# Fitting a helical minibinder to a charged, partly greasy face of an Rrf2 regulator

The target is an Rrf2 family transcriptional regulator from Candidatus Magasanikbacteria, and the site poses a mixed chemical problem. Lysines and arginines sit close to exposed leucine and phenylalanine side chains. A binder has to cover nonpolar surface while leaving the nearby charges either paired or in water.

Target sequence: MFLINKQVDYAVQFLLVLASLPKKESLSLRIFSQNRNISFLFLQKIARALKAAGFIDASKGVRGGYFLKVDSQEITLKTVVEALEGKYNALACMKDSYDCPVTQLCLSKNVLSQVQMDILHTMEKYTLSKMATYK

The starting binder is a helical miniprotein of 89 residues: GEDEEEEDEIAFEEERKFSPEARARWREFEDLYEEFMDAEDDGESPEKIAAARRKARRMLRRLARSKDPALSRVAFRTGARLGLLYLDQ

A model of the two together, with the target as the first chain:
């Protein structure tokens, strides 16, 4: 499974559009769906996860739509991935709840743990505001 | 996993082929399902949440029985994925 999948891709696209909105404006999920030719139901799933993570909120009523709840500098690629997929683990034995039967003898855990940390650190550097600077 | 992602892609590709009439009926379901999700997220009473879910389910069942084969197929697959339709319901 790729760490950056279609769900993460669409979430980043949606968040980038929200970050570009003038103050007090919101974006209709259906308009975003139509403009990008993305399934509305799939986007509803994504929006629900991003709202639960505290990144966005919705205006209710006829003019309903989404807006960023936090500053774009407070959202990172790491936190978006975590909101949609859960915490990243390169190996099952790196999960907090996993009890590995060979923990003291596992030769690969140290180097793969470092690789995981490097990946997470890299993703954390990409704030939504930084991602918005790419053309 | 990958099997679930492939099912989402297949359903979406079929949606893009809807006639204007089928798309309008499908949009009606999408709006009802959004109302159900909003009721859950807003912490409405269990009775209100169940009523919204039944409304969405009834519309989806009607679409699954449509004479339009693309609409019927998408409705049935979506209903199975969302837990709104089962074979014996």
């Amino acid at each position: 499974m790729f760490l950056i999948n279609k769900q993460v891709d669409y979430a980043v696209q949606f968040l980038l559009v929200l970050a570009s909105l003038p103050k007090k404006e919101s974006l209709s999920l259906r308009i975003f769906s139509q403009n990008r030719n993305i399934s509305f139901l799939f986007l509803q799933k994504i929006a629900r996860a991003l709202k639960a993570a505290g990144f966005i909120d919705a205006s209710k009523g006829v003019r309903g739509g989404y807006f960023l709840k936090v500053d774009s500098q407070e959202i990172t690629l790491k936190t978006v991935v975590e909101a949609l997929e859960g915490k990243y683990n390169a190996l099952a034995c790196m999960k907090d709840s996993y009890d590995c039967p060979v923990t003291q003898l596992c030769l690969s855990k140290n180097v793969l743990s470092q690789v995981q940390m490097d990946i997470l650190h890299t993703m954390e550097k990409y704030t939504l505001s930084k991602m918005a600077t790419y053309k | 996993g990958e099997d679930e992602e492939e099912e989402d892609e297949i359903a979406f590709e079929e949606e893009r082929k809807f006639s204007p009439e089928a798309r309008a009926r499908w949009r009606e379901f999408e709006d009802l399902y959004e109302e159900f999700m909003d009721a859950e997220d807003d912490g409405e009473s269990p009775e209100k949440i169940a009523a919204a879910r039944r409304k969405a389910r009834r519309m989806l069942r009607r679409l699954a029985r449509s004479k339009d084969p693309a609409l019927s197929r998408v409705a049935f697959r979506t209903g199975a994925r969302l837990g709104l339709l089962y074979l014996d319901q």

All structures here are computed, and each verdict on binding comes from assessing those models, with nothing measured. Each candidate is made from the running best and compared with it, beginning with the starting design.

## Glu30Tyr

Glu30, in the binder's second helix, forms a salt bridge with the target's Arg30 and lies against its Phe40 and Leu41. Replacing it with tyrosine is predicted to impair binding. The model no longer settles on a reliable complex, so there are no new contacts to read. A ring might suit the nonpolar neighbours, but it gives up the charge pair and may be too bulky.

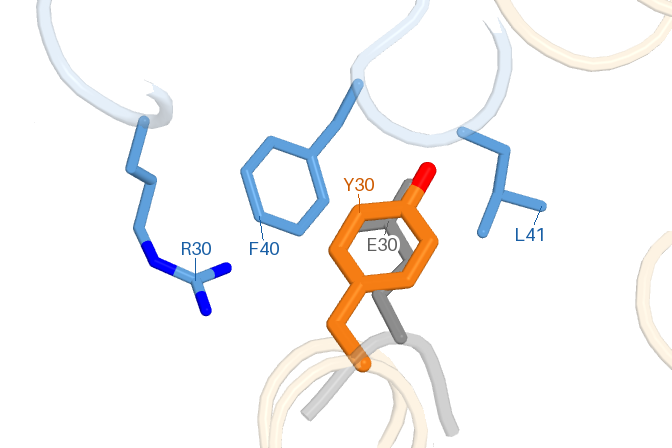
Glu30Tyr with the target's Arg30, Phe40 and Leu41; in close-ups the old side chain is gray, the new one orange and target residues blue. Each close-up shows one of several predicted models, with close polar atoms joined by dashes; the text follows the consensus of the predictions, so the two can differ.

## Phe29Ile

Next door on the same helix, Phe29 only grazes the target's Leu41. Isoleucine here is expected to reduce affinity, and the binder's placement becomes uncertain. Losing so faint a contact hardly explains this. The ring may support the binder's own fold, which a smaller, beta-branched side chain could do less well.

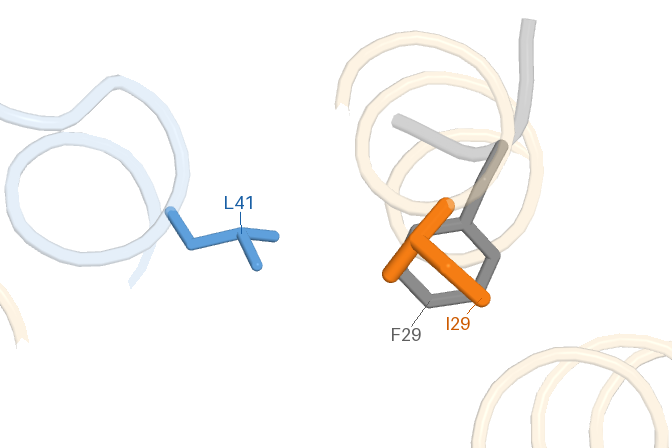
Phe29Ile beside the target's Leu41.

## Glu40Lys

Further along the second helix, Glu40 pairs with the target's Arg48. Reversing its charge leaves predicted binding about the same. Lys40 finds no lasting partner, and the binder's Asp38 picks up a salt bridge to Arg48. The binder's Met37 also loses touch with the target's Gln44, and its Asp41 stops packing against Arg48. With other acids nearby, this particular salt bridge seems replaceable.

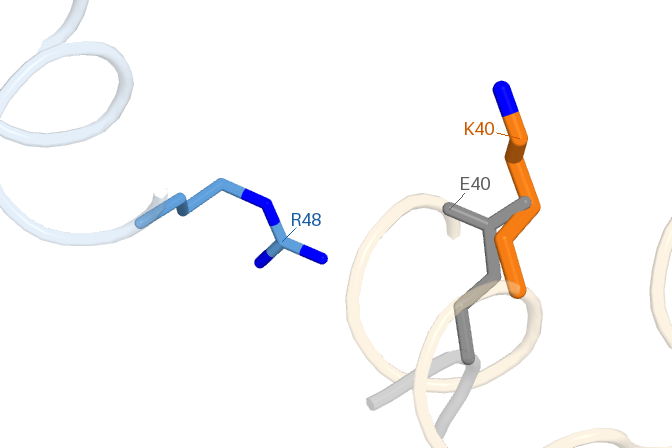
Glu40Lys near the target's Arg48.

## Glu30Ser

This candidate puts a small, neutral side chain in place of the glutamate that meets the target's Arg30, Phe40 and Leu41. The edit is predicted to impair binding, and no dependable docking emerges. Serine cannot be blamed for crowding, so the likelier cause is the loss of what glutamate supplies: charge and reach.

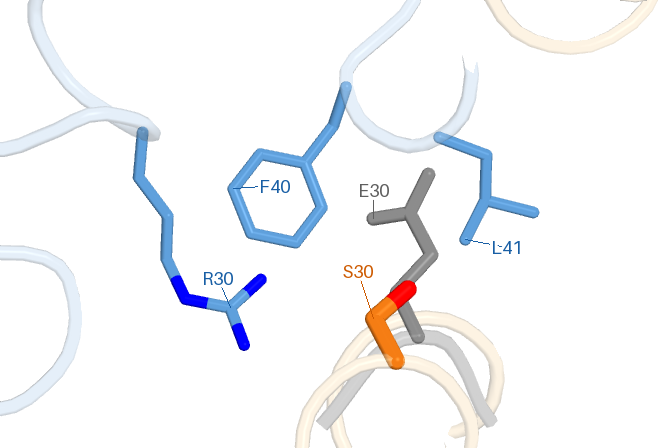
Glu30Ser with the target's Arg30, Phe40 and Leu41.

## Tyr33Arg

Tyr33, in the second helix, rests against the target's Leu41. With arginine in its place, expected affinity is essentially unchanged. Arg33 keeps that contact and adds hydrogen bonds to the Leu41 backbone and to the target's Gln44. Its long carbon stem probably stands in for the ring, while the new bonds may only offset the cost of bringing a cation to a positive surface.

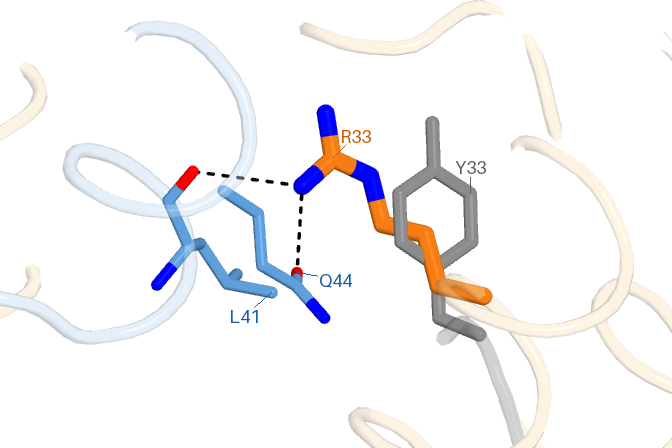
Tyr33Arg with the target's Leu41 and Gln44.

## Arg16Tyr

In the binder's first helix, Arg16 makes only a glancing contact with Asn37 in a target loop. The tyrosine candidate is expected to have reduced affinity. Its model gives no trustworthy arrangement of the chains, and the old contact is too slight to account for that. Arginine may help stabilize this acid-rich helix, but that is a guess.

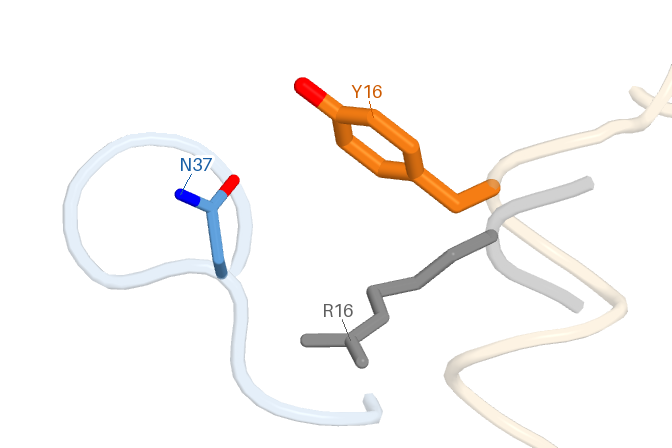
Arg16Tyr near the target's Asn37.

## Phe12Tyr

Phe12, also in the first helix, lies across the target's loop of Asn37, Ile38 and Ser39. Adding a hydroxyl makes no appreciable difference to predicted binding. Tyr12 covers the same residues, and elsewhere the binder's Glu34 comes against the target's Gln44. The shared ring apparently does the work at this position.

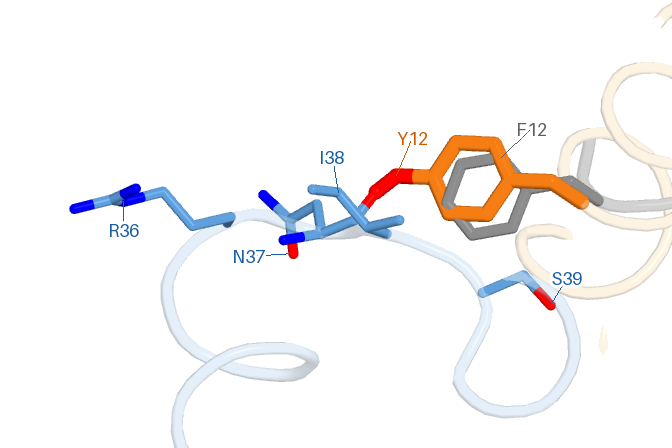
Phe12Tyr with the target's Arg36, Asn37, Ile38 and Ser39.

## Glu5Asp

Near the start of the first helix, Glu5 brushes the target's Asn5 and Lys6. Shortening it to aspartate is predicted to neither improve nor impair binding. Asp5 sits against the target's Phe42, but an acid offers a phenyl ring little, which may be why the new contact brings no gain.

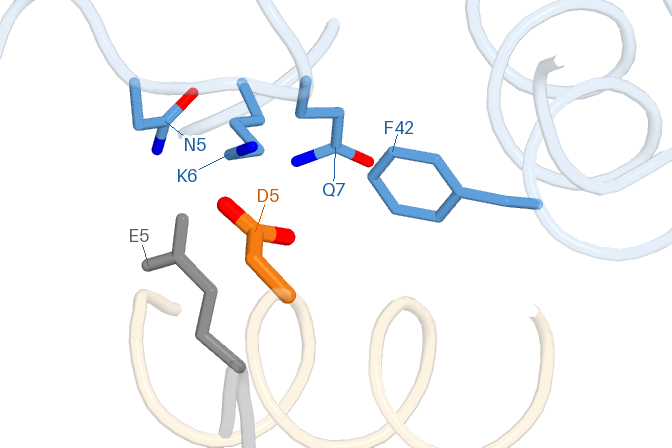
Glu5Asp with the target's Asn5, Lys6, Gln7 and Phe42.

## Glu5Gln

Here the same glutamate, in light contact with the target's Asn5 and Lys6, keeps its length and loses its charge. Expected affinity again holds steady. Gln5 leans on Asn5 and hydrogen-bonds to it. At an exposed edge, such a bond probably just replaces one with water.

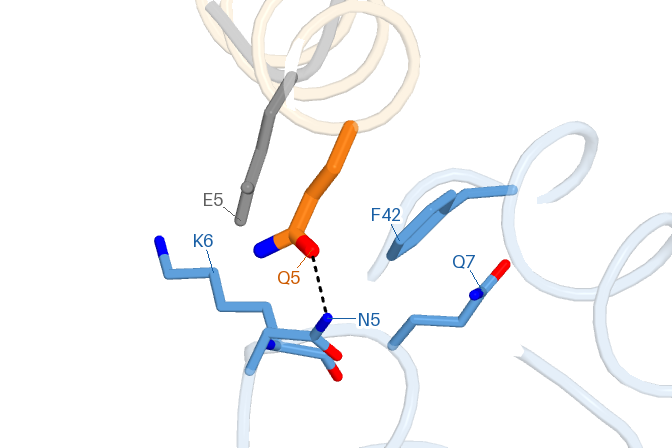
Glu5Gln with the target's Asn5, Lys6, Gln7 and Phe42.

## Asp42Ser

Asp42, in the second helix, makes a salt bridge with the target's Lys60. Swapping it for serine has little effect on predicted binding, even though Ser42 keeps no regular contact with the target. An ion pair at the wet rim of an interface is often worth little, and this appears to be one.

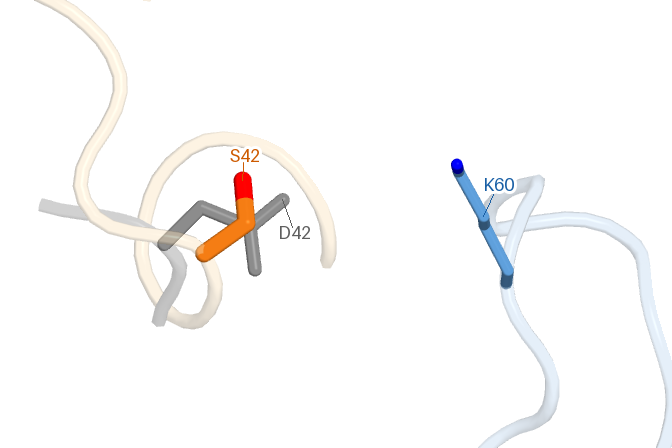
Asp42Ser near the target's Lys60.

## Glu30Lys

This edit reverses the charge of the binder residue that pairs with the target's Arg30 and touches Phe40 and Leu41. It is predicted to impair binding severely, leaving no credible bound model. Lysine has the length to reach, but it would turn attraction to Arg30 into repulsion. The binder's Arg27 already sits close to that arginine, so positive charge would likely pile up.

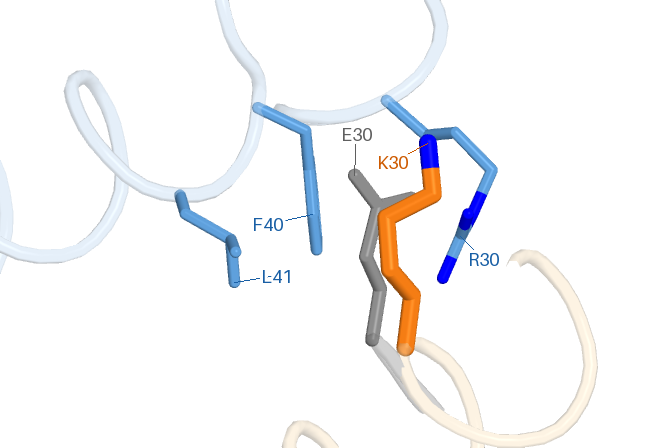
Glu30Lys with the target's Arg30, Phe40 and Leu41.

## Glu40Val

Valine replaces the binder glutamate that bridges to the target's Arg48. Affinity is expected to stay much as it is. Val40 makes no persistent target contact, the binder's Met37 slips off the target's Gln44, and its Glu5 meets the target's Phe42. As with lysine, the interface seems able to spare this acid.

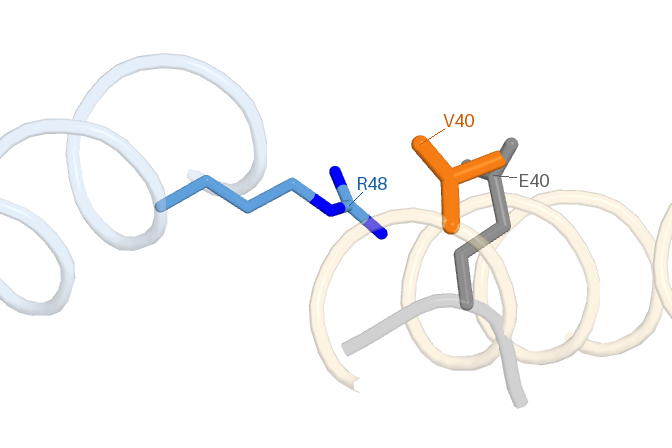
Glu40Val near the target's Arg48.

## Glu40Pro

The same partner of the target's Arg48 now becomes proline. This edit is predicted to impair binding, and the complex cannot be modelled with confidence. Since lysine and valine both give up the salt bridge harmlessly, the backbone is the likely culprit. Proline lacks the amide hydrogen a helix needs and may distort this stretch of the second helix.

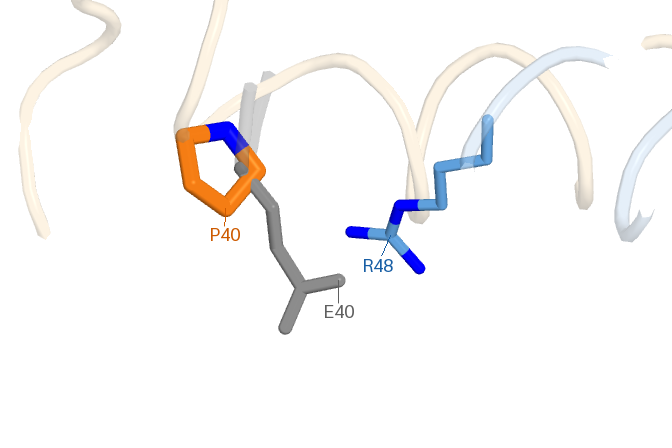
Glu40Pro, laid onto the earlier design's pose, near the target's Arg48.

## Glu30Asp

Aspartate keeps the negative charge of Glu30 but shortens the side chain that spans the target's Arg30, Phe40 and Leu41. Even this conservative edit is expected to reduce affinity, and the binding mode is left unresolved. Together with tyrosine, serine and lysine, it suggests that the position needs both an acid and enough length to deliver it. Aspartate's weaker preference for helices may contribute too.

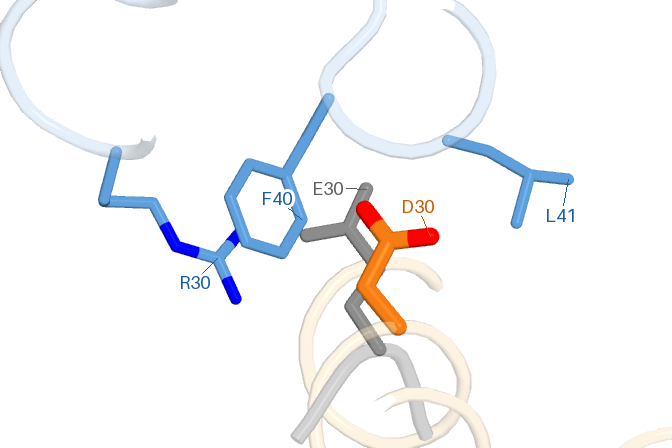
Glu30Asp with the target's Arg30, Phe40 and Leu41.

## Asp8Tyr

Asp8, in the first helix, just reaches the target's Phe42. Tyrosine here is predicted to improve binding by a large margin, and this candidate becomes the running best.

Tyr8 nestles against the target's Leu41, Phe42 and Lys45. Nearby, the binder's Glu4 now contacts Lys45 and its Glu5 contacts Phe42. The likely reason for the gain is that a short acid is poorly matched to a greasy patch, whereas a broad ring can cover the leucine, the phenylalanine and the carbon stem of the lysine together. Later candidates all carry Tyr8.

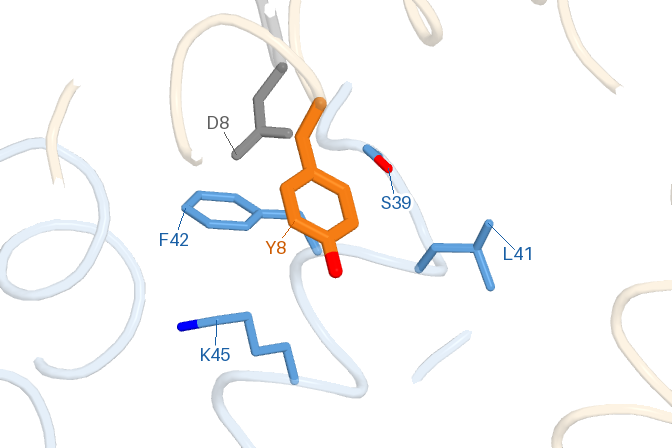
Asp8Tyr with the target's Ser39, Leu41, Phe42 and Lys45.

## Glu5Tyr

In the new running best, the binder's Glu5 lies against the target's Lys6 and Phe42. A tyrosine at this position leaves expected affinity about level, so the edit is not kept. Tyr5 retains those contacts and also touches and hydrogen-bonds to the target's Tyr10. However, the binder's Glu9 loses its packing and salt bridge with Lys6, so gain and loss may cancel. Aspartate, glutamine and tyrosine together mark position 5 as tolerant.

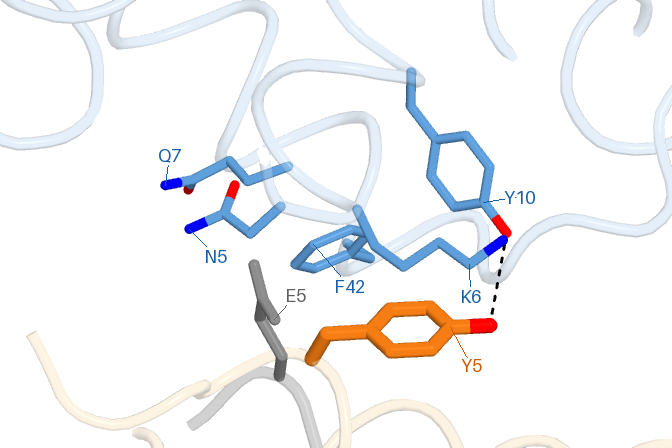
Glu5Tyr with the target's Asn5, Lys6, Gln7, Tyr10 and Phe42.

## Met37Thr

Met37, in the second helix, lies against the target's Gln44 and Arg48. Threonine is expected to enhance affinity, and the edit joins Tyr8 in the running best.

Thr37 hydrogen-bonds to Gln44 and stays in contact with Arg48, while the binder's Tyr33 now reaches Gln44 as well. These target residues are polar, so a compact side chain with a hydroxyl plausibly suits them better than a long, flexible, nonpolar one. It may also leave more room for Tyr33.

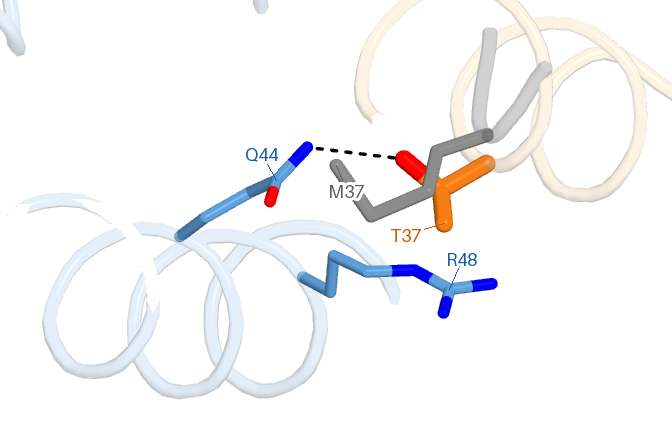
Met37Thr with the target's Gln44 and Arg48.

## Leu82Tyr

Leu82, in the binder's fourth helix, has no consistent contact with the target. Predicted binding is about the same with tyrosine, and the running best stands. Tyr82 only skims the target's Leu41, probably too lightly to bury useful surface.

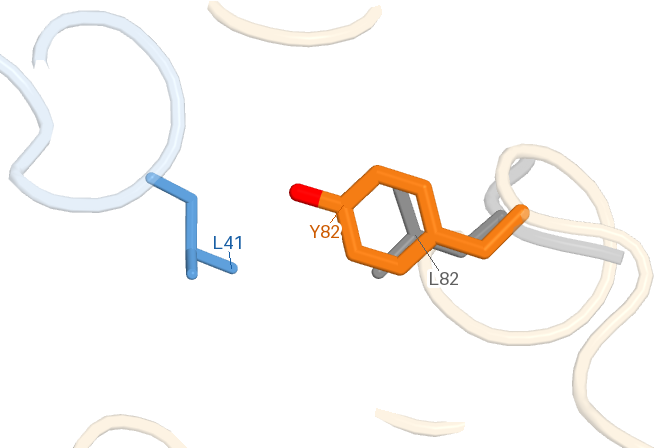
Leu82Tyr near the target's Leu41.

## The overall best design

The best design is Asp8Tyr/Met37Thr, which is predicted to bind far better than the start and has a confidently modelled interface.

Final sequence: GEDEEEEYEIAFEEERKFSPEARARWREFEDLYEEFTDAEDDGESPEKIAAARRKARRMLRRLARSKDPALSRVAFRTGARLGLLYLDQ

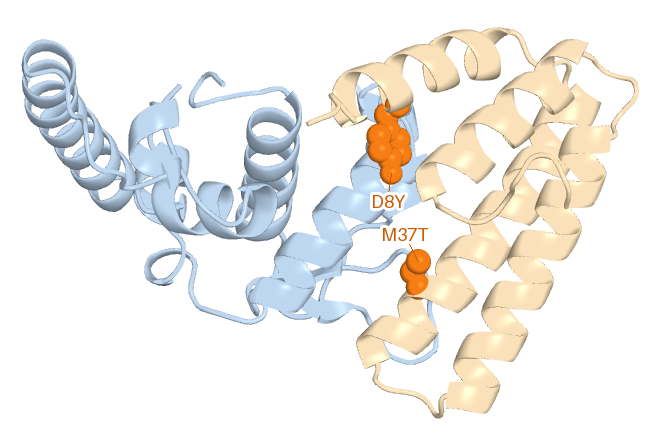
The whole final complex, with the target pale blue, the binder pale orange and the side chains that differ from the start as orange spheres.

## What this target wants from a binder

The predictions favor an interface built around the target's Leu41 and Phe42, approached by the binder's first two helices. Binder position 8 does best, of the residues tried, with a tyrosine covering that patch and the stem of Lys45. Position 12 takes either phenylalanine or tyrosine over the target's Asn37 to Ser39 loop. Position 33 keeps contact with Leu41 as either tyrosine or arginine.

Among polar contacts, the models favor glutamate specifically at binder position 30, where it pairs with the target's Arg30, as does the binder's Asp31, and lies against Phe40 and Leu41. At position 37 they prefer threonine, hydrogen-bonded to the target's Gln44, over methionine.

Acids line the rest of the modelled interface: the binder's Glu4 pairs with the target's Lys45, Glu9 with Lys6, Glu40 and Asp41 with Arg48, and Asp42 now with Lys51. Those at positions 40 and 42 can each be given up in the starting design at little predicted cost, and new contacts from positions 5 and 82 bring no clear gain.

The predictions argue against shortening, neutralizing or above all reversing the acid at position 30, against leaving aspartate at position 8, and against proline at position 40. They also favor keeping the binder's Phe29 and Arg16, since the replacements tried are expected to reduce affinity even though both residues hardly meet the target.